Interviewer: How does a small helical binder grip a site where exposed hydrophobic side chains lie among charges and backbone groups that need hydrogen bonds? The target is a YcfA family protein from Nostoc.

Target: MSQQDKLLDKILSGTSDTDIPFAQLWQLLYTLGFEERIRGDHRIFVKADVEEILNLQHKKGKAKSYQIKQVRAVILKYKLGSKNNVSV

Starting minibinder: FSNREIMRALVRKMGSKKAIRNWRSQARTARREGDPDMTAFNRRLARLALAVYRRNPASAKPPNQ

Designer: It has to cover the greasy patches without stranding polar groups. Its first helix lies against target I38, A48 and I53, its second spans target E51, I53 and Y66, and its third meets target H42, I44, N55 and Q57. All structures and binding effects here are predicted, not measured.

Interviewer: With that as the baseline, what do the binder mutations M14L, M38T and F41L do?

Designer: They make binding less likely, by the model. M14 covers target E51 and I53, while M38 and F41 flank target N55. Shrinking side chains may loosen that packing, but the variant has no reliable pose to inspect.

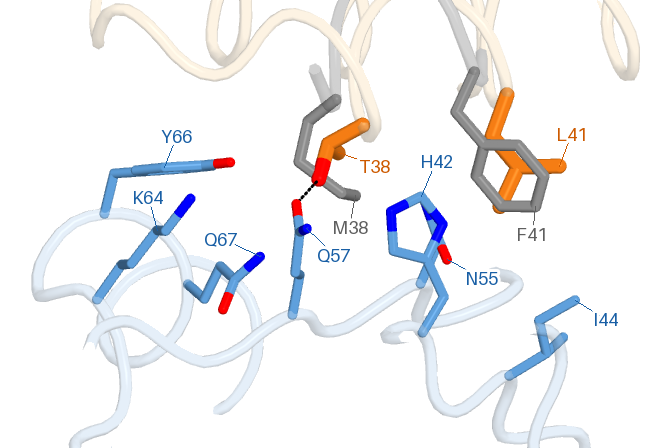
M38T and F41L near target H42, N55 and Q57, with old side chains gray, new ones orange and target residues blue. The close-ups each come from a single predicted structure, whose polar contacts are dashed; some don't hold up in repeat predictions, and the text doesn't count them.

Interviewer: And K13F, E33L and M38K?

Designer: Predicted binding becomes far less likely. K13 hydrogen-bonds to the backbone of target K47 and A48, which phenylalanine's side chain cannot do, and M38K puts charge into a packed position. Either could contribute; the new contacts are uncertain.

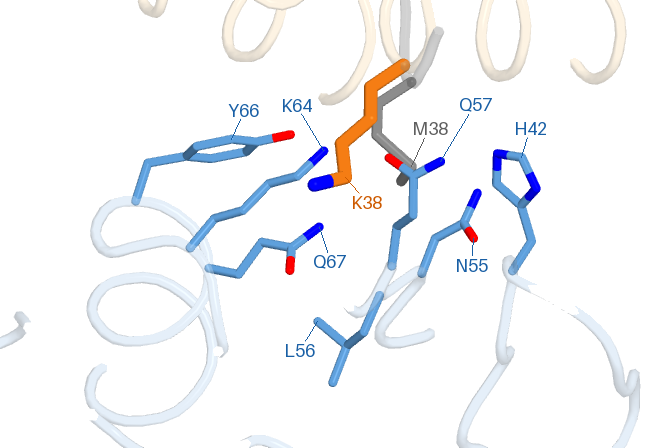
M38K overlaid on the baseline pose, near target N55 and Q57.

Interviewer: What about F1Q, N3P and M14L?

Designer: This variant is more likely to bind, by the model, and becomes the baseline. Positions 1 and 3 stop grazing target I38, while L14 keeps methionine's partners, target E51 and I53. Elsewhere, L10 leaves target I53 and K13 loses its bond to target K47, so contacts don't explain the gain. Proline may help start helix 1.

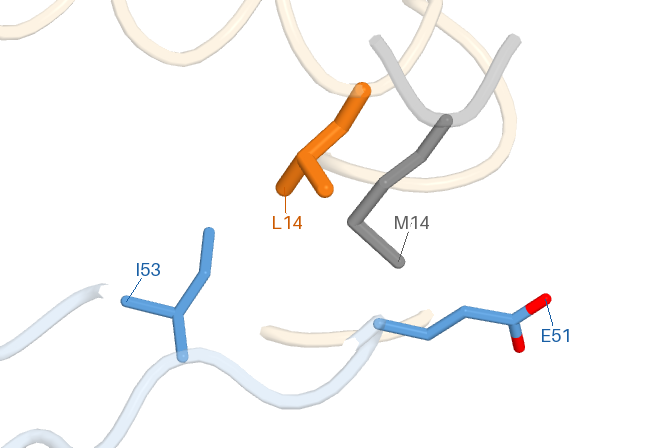
M14L beside target E51 and I53.

Interviewer: E33F, D35E and N42H?

Designer: The model finds binding less likely and cannot place the binder. In the baseline, E33 rests on target Y66, loop residue D35 bonds to target K64 and Y66, and N42 bonds to target N55. Glutamate keeps aspartate's charge, but its reach may be unsuitable.

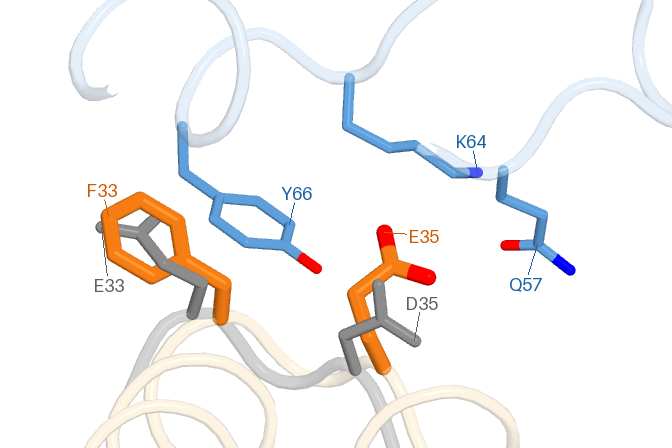
D35E and E33F near target K64 and Y66.

Interviewer: Suppose those positions get E33G, D35L and N42D.

Designer: That variant is far less likely to bind, with no settled pose in the model. Leucine cannot reproduce D35's salt bridge, and glycine leaves no side chain to cover target Y66.

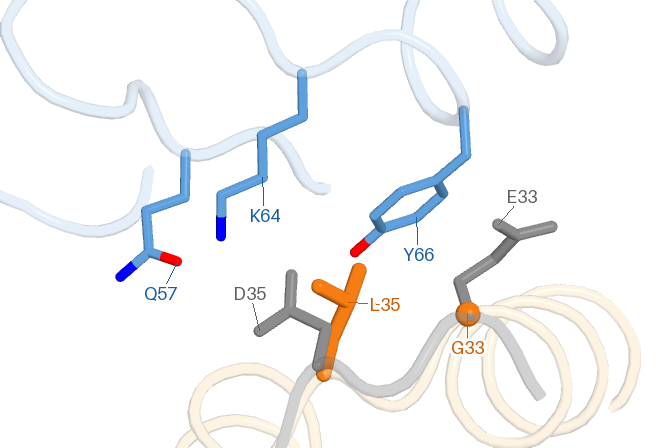
D35L and E33G overlaid on the baseline pose, near target K64 and Y66.

Interviewer: How do Q26R, T29N and F41H fare?

Designer: They leave modelled binding far less likely. Q26 bonds to the backbone of target I53 and N55, T29 touches target Y66, and F41 covers target H42, I44 and N55. Arginine may fit poorly, though no dependable pose confirms it.

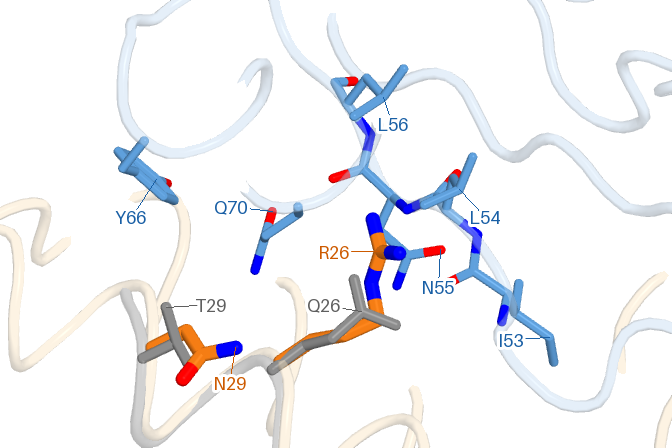
Q26R and T29N overlaid on the baseline pose, near target I53, N55 and Y66.

Interviewer: Take I6R, Q26M and M38T.

Designer: Binding is less likely, the model says. R6 only brushes target R37, and M26 loses glutamine's bonds to the target backbone. T38 touches target H42 and bonds to Q57, but gives up packing on target N55 and L56. The new contacts apparently don't repay those losses.

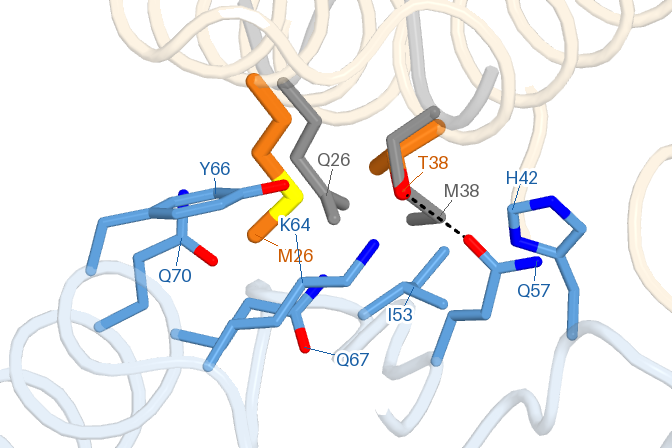
M38T and Q26M near target H42, I53 and Q57.

Interviewer: D35L, F41R and L45Y?

Designer: By the model, these are far less likely to give a binder. D35's polar bonds are forfeited, arginine brings charge beside target I44, and tyrosine adds bulk where L45 just reaches it. Without a credible pose, all remain suspects.

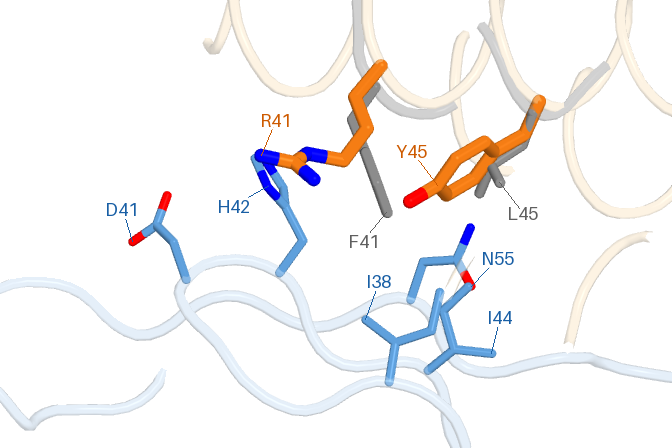
F41R and L45Y overlaid on the baseline pose, near target H42, I44 and N55.

Interviewer: What if L45Y comes with E33D and D35P?

Designer: Again the prediction is far less likely binding, with placement unresolved. Proline cannot pair with target K64 and may bend the loop, while the shorter D33 may miss target Y66.

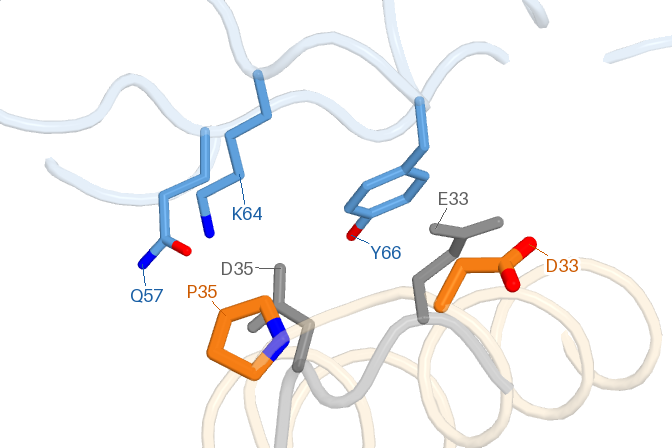
D35P and E33D overlaid on the baseline pose, near target K64 and Y66.

Interviewer: And A30I with D37K?

Designer: The computed likelihood of binding falls sharply, and no clear pose emerges. D37, on helix 3, hydrogen-bonds to target H42 and Q57, and lysine cannot replace it as an acceptor. Isoleucine might also crowd target Y66, which A30 skims.

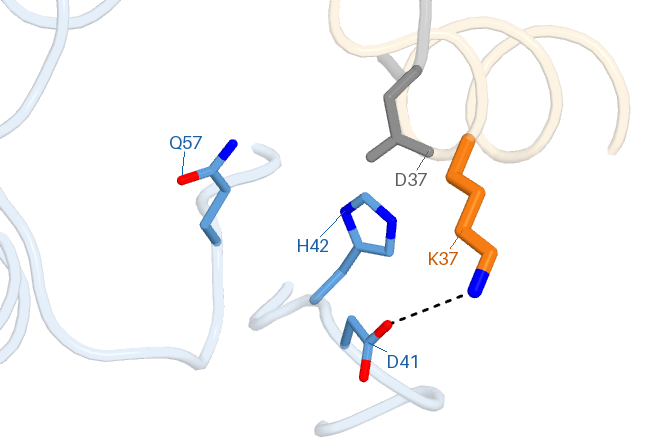
D37K near target D41, H42 and Q57.

Interviewer: How about I6M, M7Y and F41N?

Designer: The variant is about as likely to bind, by the model, so the baseline stays. M6 has no lasting contact, Y7 grazes target I44, and W23 gains packing there. N41 hydrogen-bonds to target H42 and N55, perhaps compensating for the lost ring.

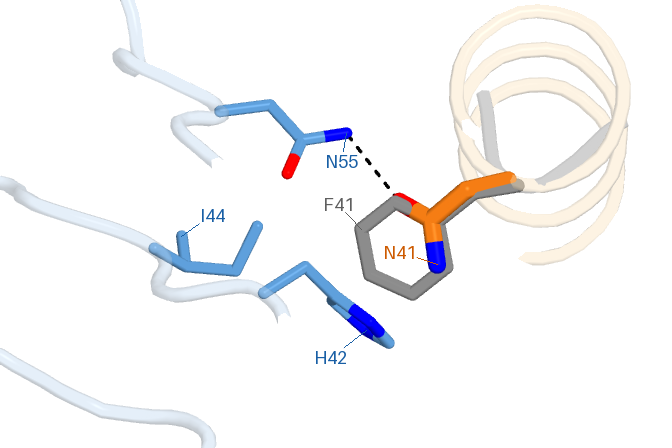
F41N beside target H42, I44 and N55.

Interviewer: What happens with Q1F, L10A and Q26L?

Designer: The model makes this variant far more likely to bind, and it becomes the baseline. Where Q1 has no steady partner, F1 lies on target R37 and uses its backbone to bond with target I38 and R39. A10 gives up leucine's packing on target I44 and V46, but I6 now reaches target R39 and I44, and A9 meets target R37. The smaller residue may let helix 1 settle differently. L26 trades hydrogen bonds for hydrophobic contact with target I53. No single mutation can take the credit.

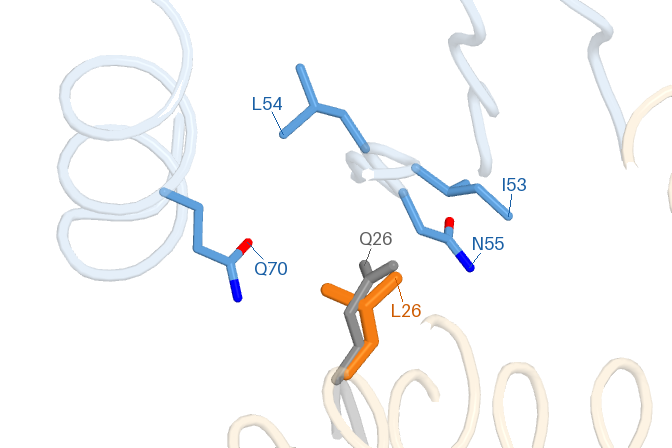
Q26L near target I53 and N55.

Interviewer: Then F1Y, L26F and E33D?

Designer: Binding is predicted to be far less likely, and the pose is uncertain. A rigid ring may not fit where L26 meets target I53, or shortening E33 may cost its contact with target Y66.

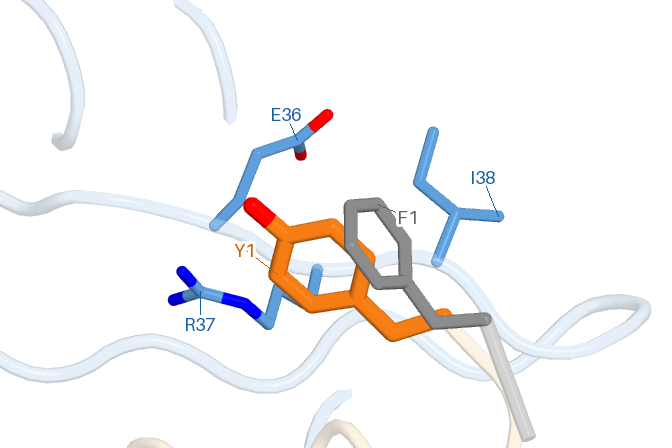
F1Y overlaid on the baseline pose, near target R37 and I38.

Interviewer: N22S with F41L?

Designer: Together they make binding more likely, by the model, and both enter the baseline. S22, on helix 2, keeps asparagine's packing and backbone bond at target I53 but releases target E51 and E52. Of phenylalanine's partners, L41 keeps only target H42. Helix 1 gains contacts with target E35, R37 and V46, while L14 leaves target E51 and M38 leaves target Q57. Smaller side chains may allow better overall seating.

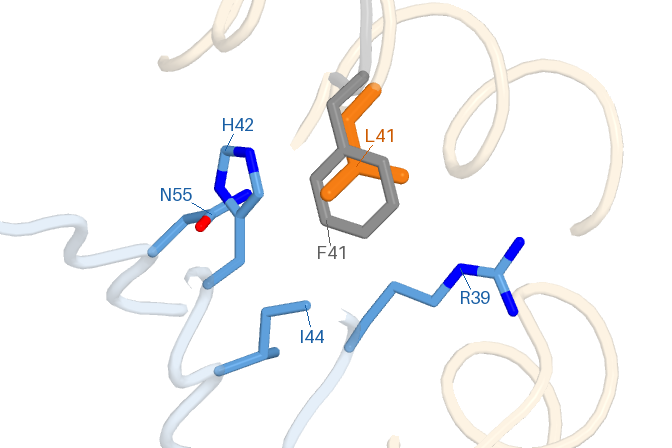
F41L near target R39, H42, I44 and N55.

Interviewer: Consider W23F, E33Q and M38T.

Designer: That combination is far less likely to bind in the model, which gives no firm placement. It alters packing on target I53, Y66 and the H42 region at once. Every variant containing M38T fares worse, though it never appears alone.

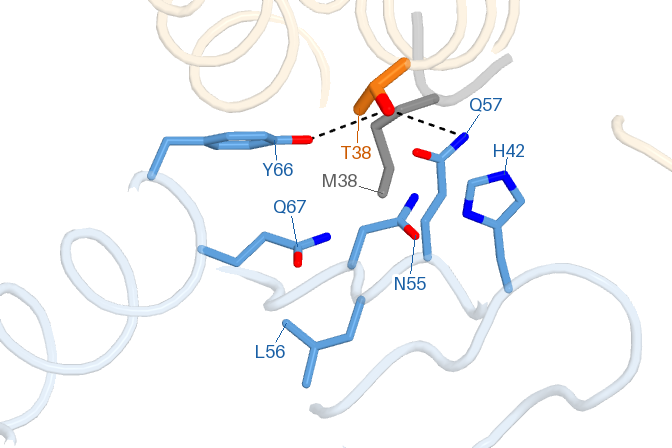
M38T near target H42, N55 and L56.

Interviewer: What of I6Q and L14M?

Designer: They make predicted binding far less likely. Q6 gains a bond to target H42 but loses isoleucine's contact with target R37, while binder D37 and M38 both lose hold of that histidine. M14 touches target E51 instead of V46. Glutamine may be displacing better partners, and the lost hydrophobic contact may matter too.

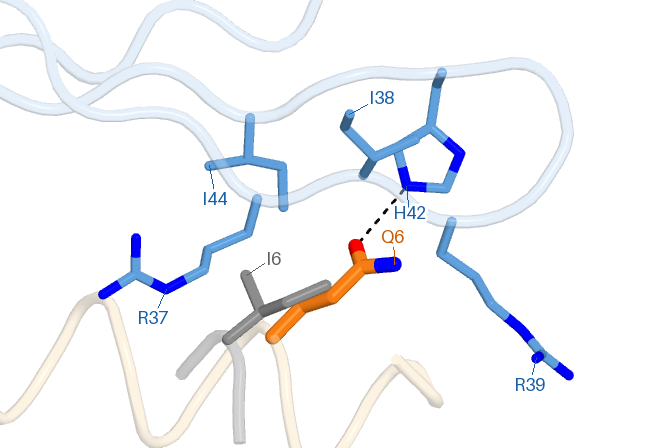
I6Q near target R39, H42 and I44.

Interviewer: L14R and S22H?

Designer: The modelled chance of binding drops steeply, leaving no trustworthy pose. Arginine puts charge where L14 covers target V46 and I53, and histidine may be too large for serine's place against the target backbone.

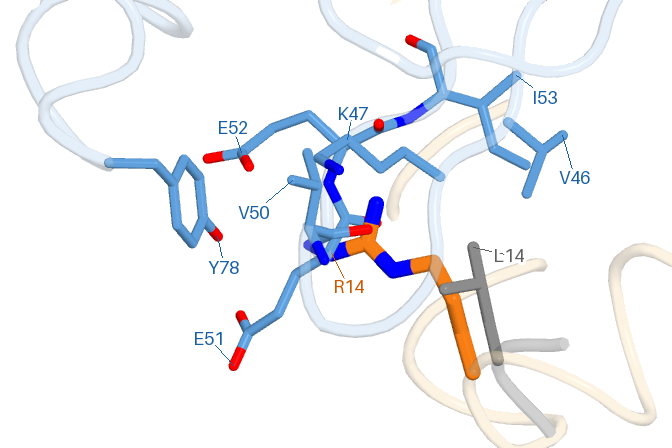
L14R overlaid on the baseline pose, near target V46 and I53.

Interviewer: And F1W, K18Y and S22K?

Designer: This variant is far less likely to bind, by the model, and its contacts cannot be assigned. F1 rests on target R37, K18 on target E51 and S22 on target I53. Enlarging S22 is again a possible cause, as are the new rings.

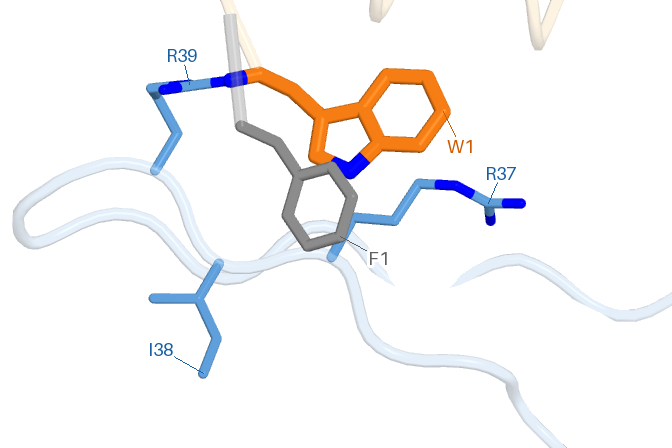
F1W near target R37, I38 and R39.

Interviewer: What do F1Y and K18M do?

Designer: The model sees binding as about equally likely, so the baseline stands. Y1 keeps phenylalanine's packing and backbone bonds, and M18 still touches target E51, suggesting that lysine's charge is dispensable. It also points toward L26F or E33D in the earlier F1Y variant.

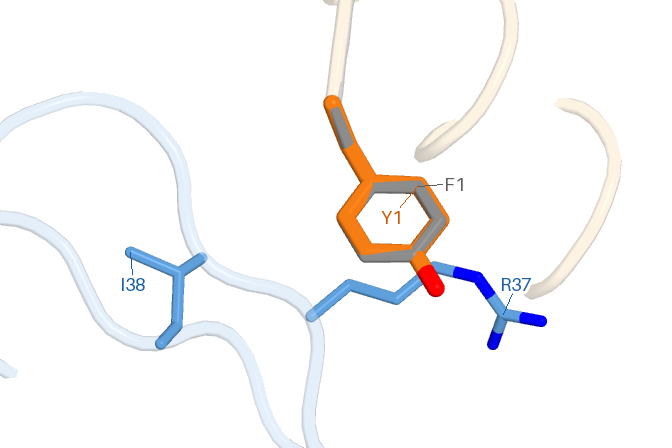
F1Y beside target R37 and I38.

Interviewer: Which design comes out best overall?

Designer: The one carrying N3P, L10A, M14L, N22S, Q26L and F41L. By the model, it is far more likely to bind than the start, with a confidently predicted interface.

Its sequence: FSPREIMRAAVRKLGSKKAIRSWRSLARTARREGDPDMTALNRRLARLALAVYRRNPASAKPPNQ

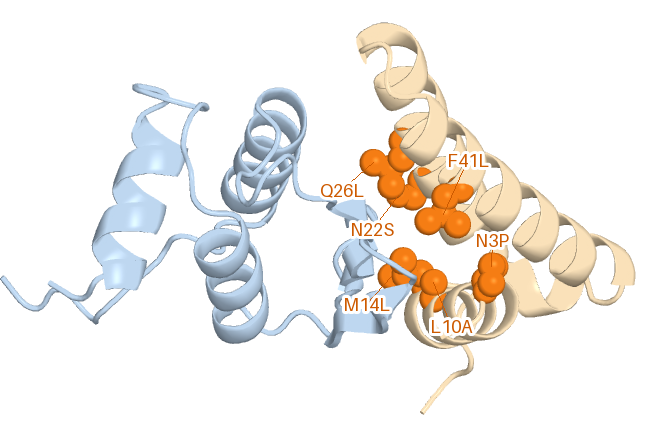
The final complex, with the target pale blue, the binder pale orange and side chains that differ from the start as orange spheres.

Interviewer: So what does this target want from a binder?

Designer: The predictions favor hydrophobic cover of moderate size: I6 on target I44, L14 and L26 joining W23 around target I53, and M38 over target H42, N55 and L56. They favor small residues at binder positions 10 and 22, and accept phenylalanine or tyrosine at position 1 against target R37. Position 41 need not be aromatic.

They also favor keeping the polar partners: D35 for target K64 and Y66, D37 for target H42 and Q57, and N42 for target N55, with E33 against target Y66. They disfavor charge at binder positions 14, 26 or 38, polar replacements for I6, bulk at 22 and shortening M38. Because the mutations come in groups, each of these preferences is an inference.